The target was a peptide synthase from Legionella quinlivanii, or possibly just one domain of it. The site was a largely helical surface with adjoining loops, and the binder was a nanobody.

Target sequence: MNTQQFNTLIADEEIPDGLIDSLQKCWLELFNSTSIDLNESFFHLGADSITVLKLLFRIQQQFGIRLVFRDIFENPTINLQAHLIKCKTHELS

Starting nanobody: QVQLVESGGGLVQAGGSLRLSCAASGFTDNILQMRWYRQAPGKEREWVAAILVPTGIKYYADSVKGRFTISRDNAKNTVYLQMNSLKPEDTAVYYCNVRVLIEPFDEEDYWGQGTQVTVSA

Predicted starting complex, target first:
Amino acid sequence: MNTQQFNTLIADEEIPDGLIDSLQKCWLELFNSTSIDLNESFFHLGADSITVLKLLFRIQQQFGIRLVFRDIFENPTINLQAHLIKCKTHELS
Amino acid sequence: QVQLVESGGGLVQAGGSLRLSCAASGFTDNILQMRWYRQAPGKEREWVAAILVPTGIKYYADSVKGRFTISRDNAKNTVYLQMNSLKPEDTAVYYCNVRVLIEPFDEEDYWGQGTQVTVSA
């Protein structure tokens, strides 16, 4: 399996319609911003531990997924978090 | 009292269709997800599809993508599973599940009693 075939297989697990938009809305509200790049780091925007807790709760409210602080640290962009949320939706509590 | 009532199961030939319903009652405005699971005899219960209630975003297991559609009637707290192009491998008891927000960082799952779907060759 070459790199292109591997990337094609990953793309078959595409982000559901509306997930990125809904997650971006959460970030825009947290930072009182009108635009945030999908690959911008949560921590480059000046987030502290309270901002992370607010994001974790917004994700719980909007997507029904419980993430932890490490998840945000390891997935600091909207794109990475959207992929993580998609993967976690399959899990039983 | 919280109640989940599934309906719409039955016997169908391969290639046929069924529509499952799950009526959720007794919940306050705290539903996060409405989900479908299934369990074939001798197998573990497996996830099939979910709808995120606040956003309307829909998710499907790979084995059912393109054949099954989850939907929700917002006014009635009822979730549906339209199952098309059914295969014998889809034979299972189908369970409705509702995940609710209890408190920040605290969720609870509720389960229906299930409805049998049988797909004959």

Numbering runs sequentially along each chain, not by an antibody scheme. All the structures and binding outcomes here came from computation, and none was measured.

In the starting model, the binder's CDR2 lay against the target's Pro16, Gly18, Leu19, Gln62 and Phe63, while CDR3 met its Phe57, Gln60 and Arg66. CDR1 sat by the target's Gly64, and the framework reached its His90 and Leu92. Each round made swaps in the incumbent, meaning the best binder so far.

In round 1, L32F/L101F/F105S underperformed the incumbent by a wide margin in predicted binding. The binder's Leu32 had rested on the target's Gln61 and Gly64, Leu101 on its Gln60, and Phe105 on its Leu56 and Phe57. The variant could not be placed reliably, so there were no new contacts to compare and no single swap to blame.

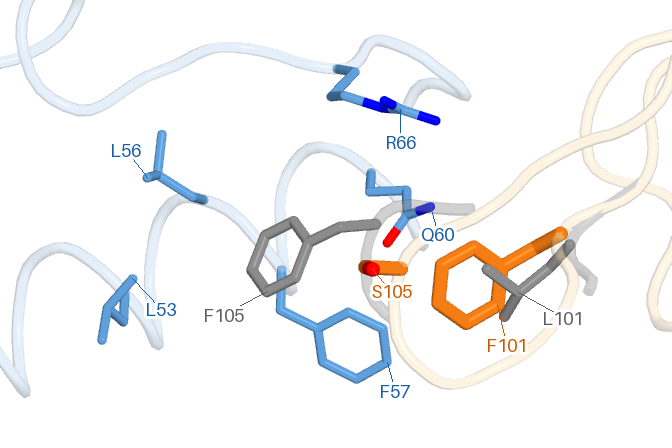
F105S and L101F overlaid on the earlier pose near the target's Phe57, Gln60 and Arg66, with old side chains gray, new ones orange and target residues blue. Each close-up shows one of several predicted models, with close polar atoms joined by dashes; the text goes by what most predictions agree on, which may be fewer bonds.

With L52S/T55V/F105G in round 2, the binder was predicted to hold the target far more firmly. Ser52 kept the old leucine's contact with the target's Phe63 and added a hydrogen bond to that residue's backbone. Val55, with a methyl in place of threonine's hydroxyl, reached the target's Phe63 as well as Gln62. Gly105 gave up the ring's packing but kept its backbone hydrogen bonds to the target's Gln60 and Arg66. A better CDR2 fit plausibly outweighed the losses, which included the binder's Glu107 salt bridge to Arg66, though no swap was tested alone. This became the incumbent.

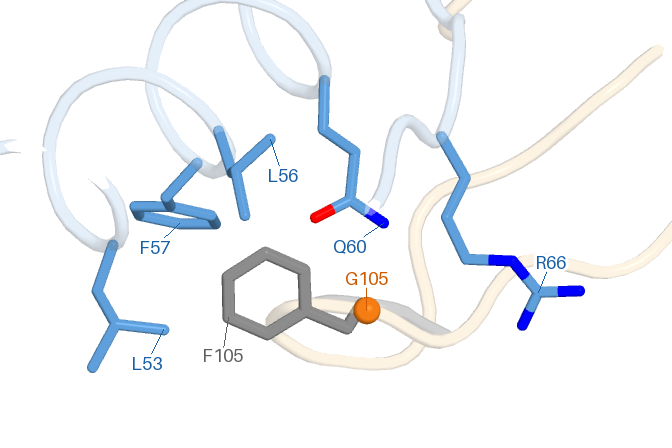
F105G beside the target's Leu56, Phe57, Gln60 and Arg66.

Were the binder to take on S52G/L101I/D106P, round 3 predicted, it would lose some binding. Gly52 had no hydroxyl to offer the target's Phe63 backbone, and Ile101 moved from the target's Phe57 and Gln60 to Arg66. Pro106, which has no backbone NH, lost the hydrogen bond Asp106 had made to the target's Gln60. The whole pose shifted, and new framework contacts with the target's Lys86 and Thr89 apparently did not compensate.

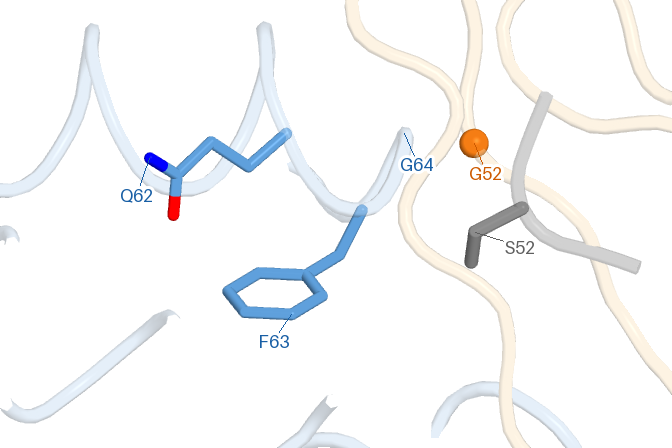
S52G beside the target's Gln62, Phe63 and Gly64.

Round 4 set P54K against the incumbent, and the prediction was stronger binding. Lys54 lay against the target's Gln62 just as the proline had. Elsewhere, the binder's Trp47 gained the target's Thr89, while its Ile57 lost the target's Pro16. Removing proline may have let CDR2 settle differently, but the contacts did not clearly explain the gain. Lys54 was carried forward.

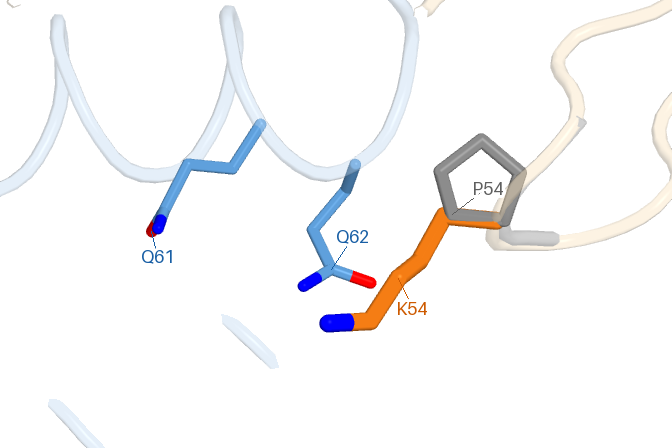
P54K beside the target's Gln61 and Gln62.

L32Y/S52L/Y59R/P104T, applied in round 5, yielded a far looser binder in the model. No dependable pose emerged. The swaps removed the Ser52 hydroxyl, the Tyr59 ring that spanned the target's Pro16, Lys86 and Thr89, and the Pro104 ring that met its Phe57, besides enlarging position 32. Any of these could have hurt.

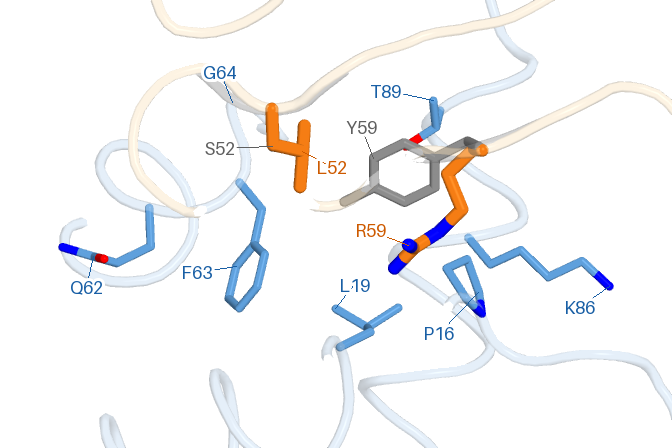
Y59R and S52L overlaid on the earlier pose near the target's Pro16, Phe63, Lys86 and Thr89.

As for L32F in round 6, the binder was predicted to end up binding much worse. Leu32 had fitted against the target's Gln60, Gln61 and Gly64, whereas Phe32 touched only Gln61. A new hydrogen bond from the binder's Tyr37 to the target's His90 backbone did not rescue it. A rigid ring probably fitted this spot poorly, which may also have contributed in rounds 1 and 5.

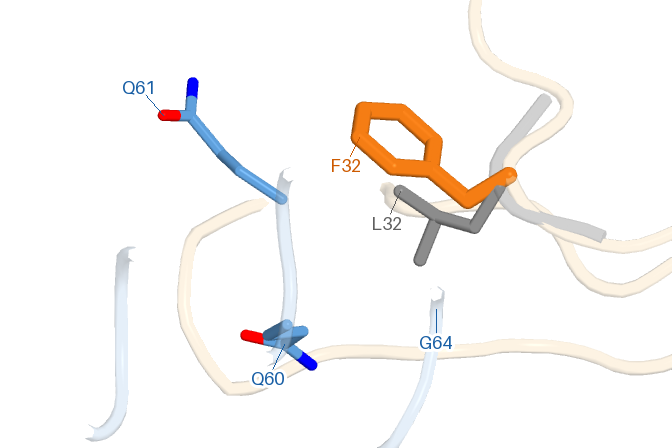
L32F beside the target's Gln60, Gln61 and Gly64.

In round 7, K54R/V55T/G105F/E107T fell far short of the incumbent in predicted binding. Arg54 still met the target's Gln62, but Thr55 lost its Phe63, and the short Thr107 lost contact with its Arg66. Phe105 regained the target's Phe57, while the binder's Leu32 came away from the target's Gln60 and Gln61. Restoring the ring was evidently not enough to offset the rest.

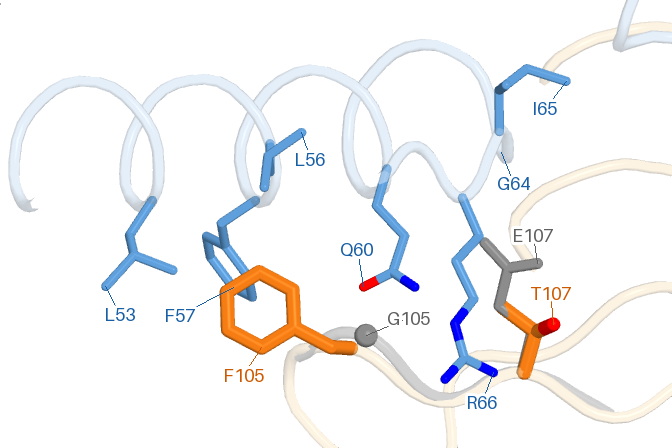
E107T and G105F near the target's Phe57, Gln60 and Arg66.

With S52L/K54R/V55T/P104L in round 8, the modelled grip on the target was much less firm. The model found no convincing pose. Both CDR2 residues that had arrived in round 2 to sit on the target's Phe63 were reverted. The starting design had docked with Leu52 and Thr55, however, so Arg54, Leu104 or the combination probably mattered too.

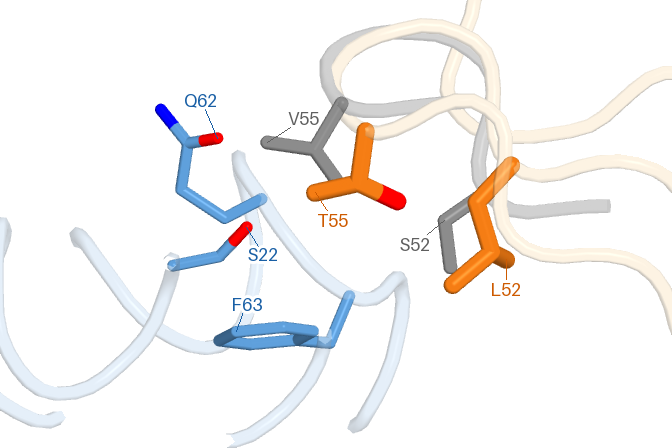
V55T and S52L near the target's Ser22, Gln62 and Phe63.

Taking on E103L in round 9 brought essentially no change in predicted binding. Glu103 had bonded to the target's Gln60 through its own backbone, and Leu103 only grazed that residue. Neither the bond nor the charge seemed important, and the incumbent stayed.

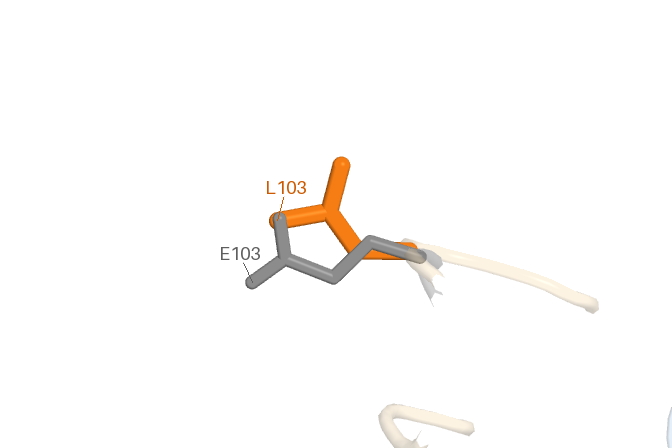
E103L, with no target residue close enough to draw.

Round 10 compared S52E/K58I/G105F with the incumbent and predicted far weaker binding. No trustworthy complex formed. Glu52 would have put a longer, charged side chain where serine bonded to the target's Phe63 backbone, a plausible mismatch. Lys58 had only brushed the target's Pro16, but neither its replacement nor the return of Phe105 could be ruled out.

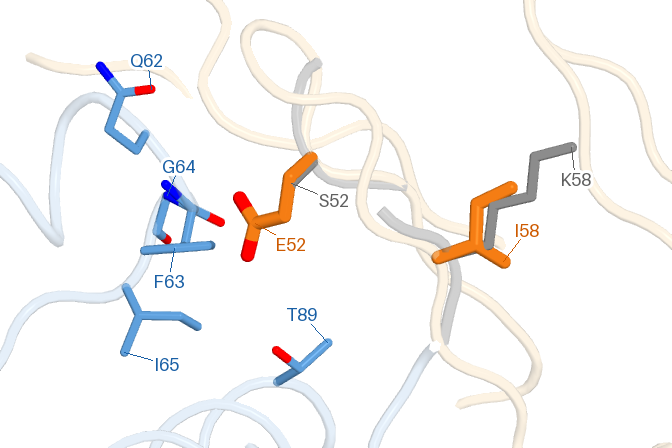
S52E and K58I overlaid on the earlier pose near the target's Phe63, Gly64 and Thr89.

R35E/V55Q/D106Y, applied in round 11, gave a much looser predicted binder. Its placement was too uncertain to read contacts from. Arg35 had hydrogen-bonded to the backbone of the target's Glu91, so Glu35 may have brought like charges together. Gln55 also made the contact with the target's Phe63 more polar, and Tyr106 added bulk near its Gln60.

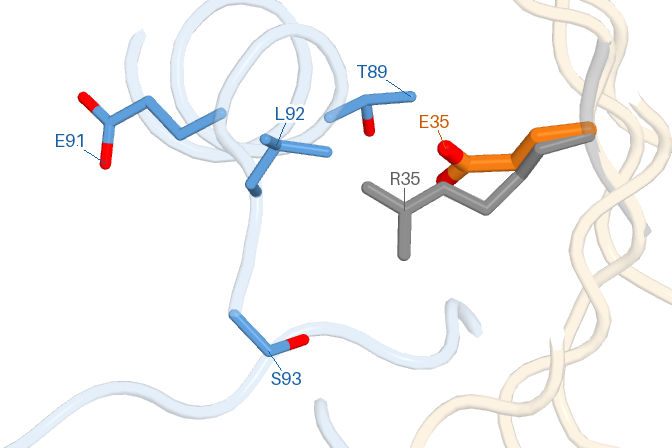
R35E overlaid on the earlier pose near the target's Thr89, Glu91, Leu92 and Ser93.

As for I57R/R99N/E103R in round 12, predicted binding came out far worse. The pose was again unresolved. Ile57 had covered the target's Gly18, Leu19 and Phe63, a nonpolar patch likely to suit arginine badly. Arg99 and Glu103 had hydrogen-bonded to the target's Gly64 and Gln60 respectively, and the effects of the swaps could not be separated.

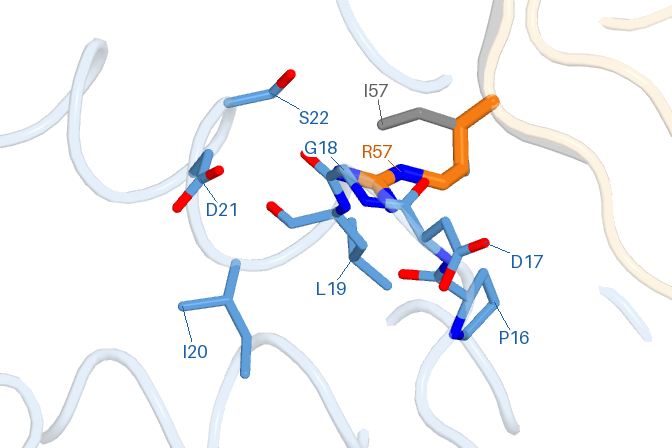
I57R overlaid on the earlier pose near the target's Pro16, Gly18 and Leu19.

In round 13, K54W/I57L/D106Y trailed the incumbent badly in computed binding. Trp54 and Leu57 kept their predecessors' target partners, but Tyr106 lost the backbone hydrogen bond to the target's Gln60. The binder's Tyr59 also left the target's Lys86, although its Glu107 regained the salt bridge to the target's Arg66. These modest changes did not fully explain so large a drop.

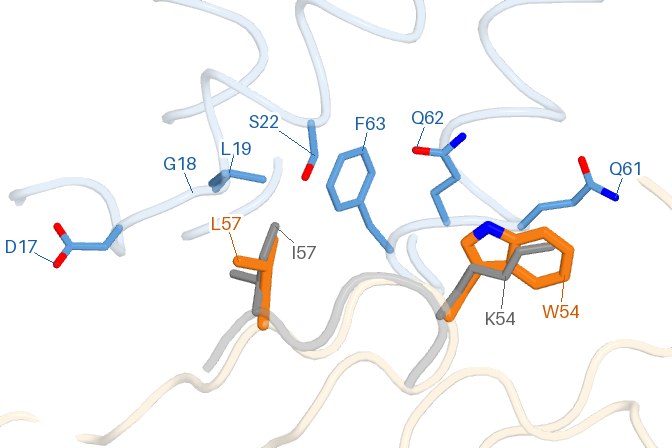
I57L and K54W near the target's Gly18, Leu19, Gln62 and Phe63.

With R35Y in round 14, the binder was expected to hold the target far less firmly. This swap alone left the model without a credible pose. Arginine's long, positively charged side chain had reached the backbone of the target's Glu91, and a neutral, rigid ring presumably could not fill that role. That made Arg35's loss a stronger suspect in round 11.

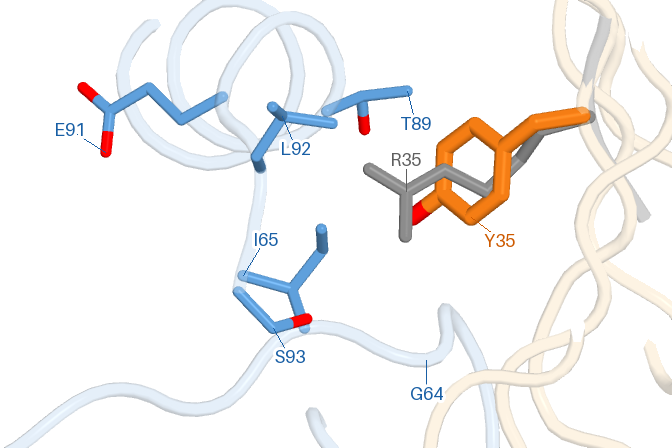
R35Y overlaid on the earlier pose near the target's Thr89, Glu91 and Leu92.

Were the binder to take on L32G, round 15 predicted, binding would stay about the same. Gly32 lost leucine's packing and merely skimmed the target's Phe63 and Gly64, while the binder's Gln33 settled against Gly64. Position 32 thus seemed to tolerate an empty space much better than a ring. The incumbent was kept.

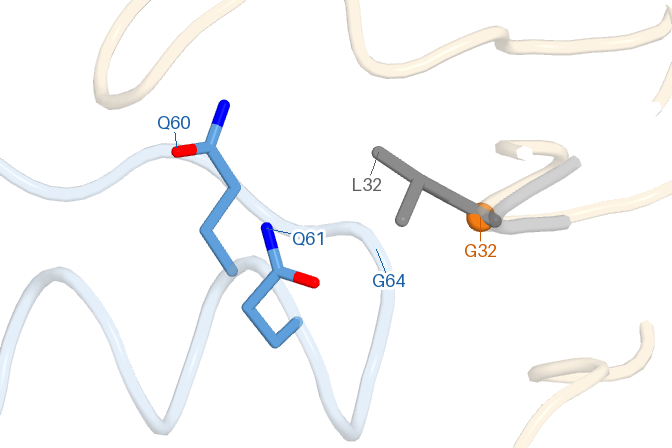
L32G beside the target's Gln60, Gln61 and Gly64.

Round 16 put L32G/R99N/E103L/E107D against the incumbent, and predicted binding was stronger. Gly32 and Leu103, each neutral alone, made little contact, and Asn99 preserved arginine's hydrogen bond to the target's Gly64 backbone. The shorter Asp107 formed a salt bridge with the target's Arg66, as did the binder's unchanged Asp106. The binder's Val55 gained the target's Ser22, while its Ile57 lost the target's Phe63 and its Asp109 lost a bond to the target's Ser93. Better charge pairing was a plausible cause, but no variant isolated it. All four swaps were kept.

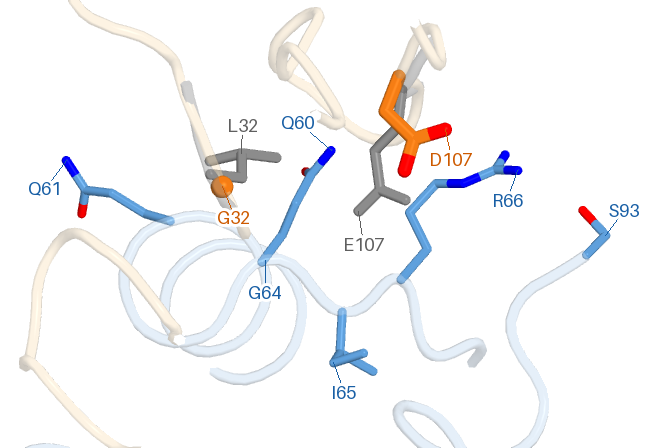
E107D and L32G near the target's Gln60, Gly64 and Arg66.

That design was the best overall. It carried L32G/L52S/P54K/T55V/R99N/E103L/F105G/E107D, had a confidently modelled interface and was predicted to bind far better than the start.

Final nanobody: QVQLVESGGGLVQAGGSLRLSCAASGFTDNIGQMRWYRQAPGKEREWVAAISVKVGIKYYADSVKGRFTISRDNAKNTVYLQMNSLKPEDTAVYYCNVNVLILPGDDEDYWGQGTQVTVSA

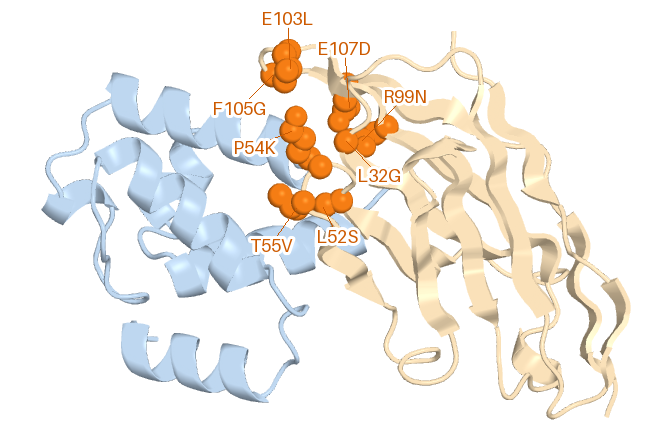
The whole final complex, with the target pale blue, the binder pale orange and side chains that differ from the start as orange spheres.

For this target, the predictions favored a binder that paired the exposed backbone of Phe63 and Gly64 with polar side chains, here Gln33, Ser52 and Asn99. Around those they favored compact nonpolar residues, with Val55 on the target's Phe63 and Ile57 on its Gly18 and Leu19, along with Lys54 beside its Gln62. Tyr59, Trp47, Tyr37 and Arg35 covered the target's Pro16 and its stretch from Lys86 to Leu92. In CDR3, the favored arrangement put Pro104 on the target's Phe57, the backbone of Gly105 and Asp106 against its Gln60, and the acids Asp106 and Asp107 by its Arg66.

The clearest things to avoid, from single swaps, were an aromatic ring at binder position 32 and tyrosine in place of Arg35. Evidence from combined swaps also argued, less firmly, against replacing Ser52, making position 55 polar, charging position 57, or putting proline or tyrosine at 106. Packing at position 32 and the charge at 103 appeared dispensable.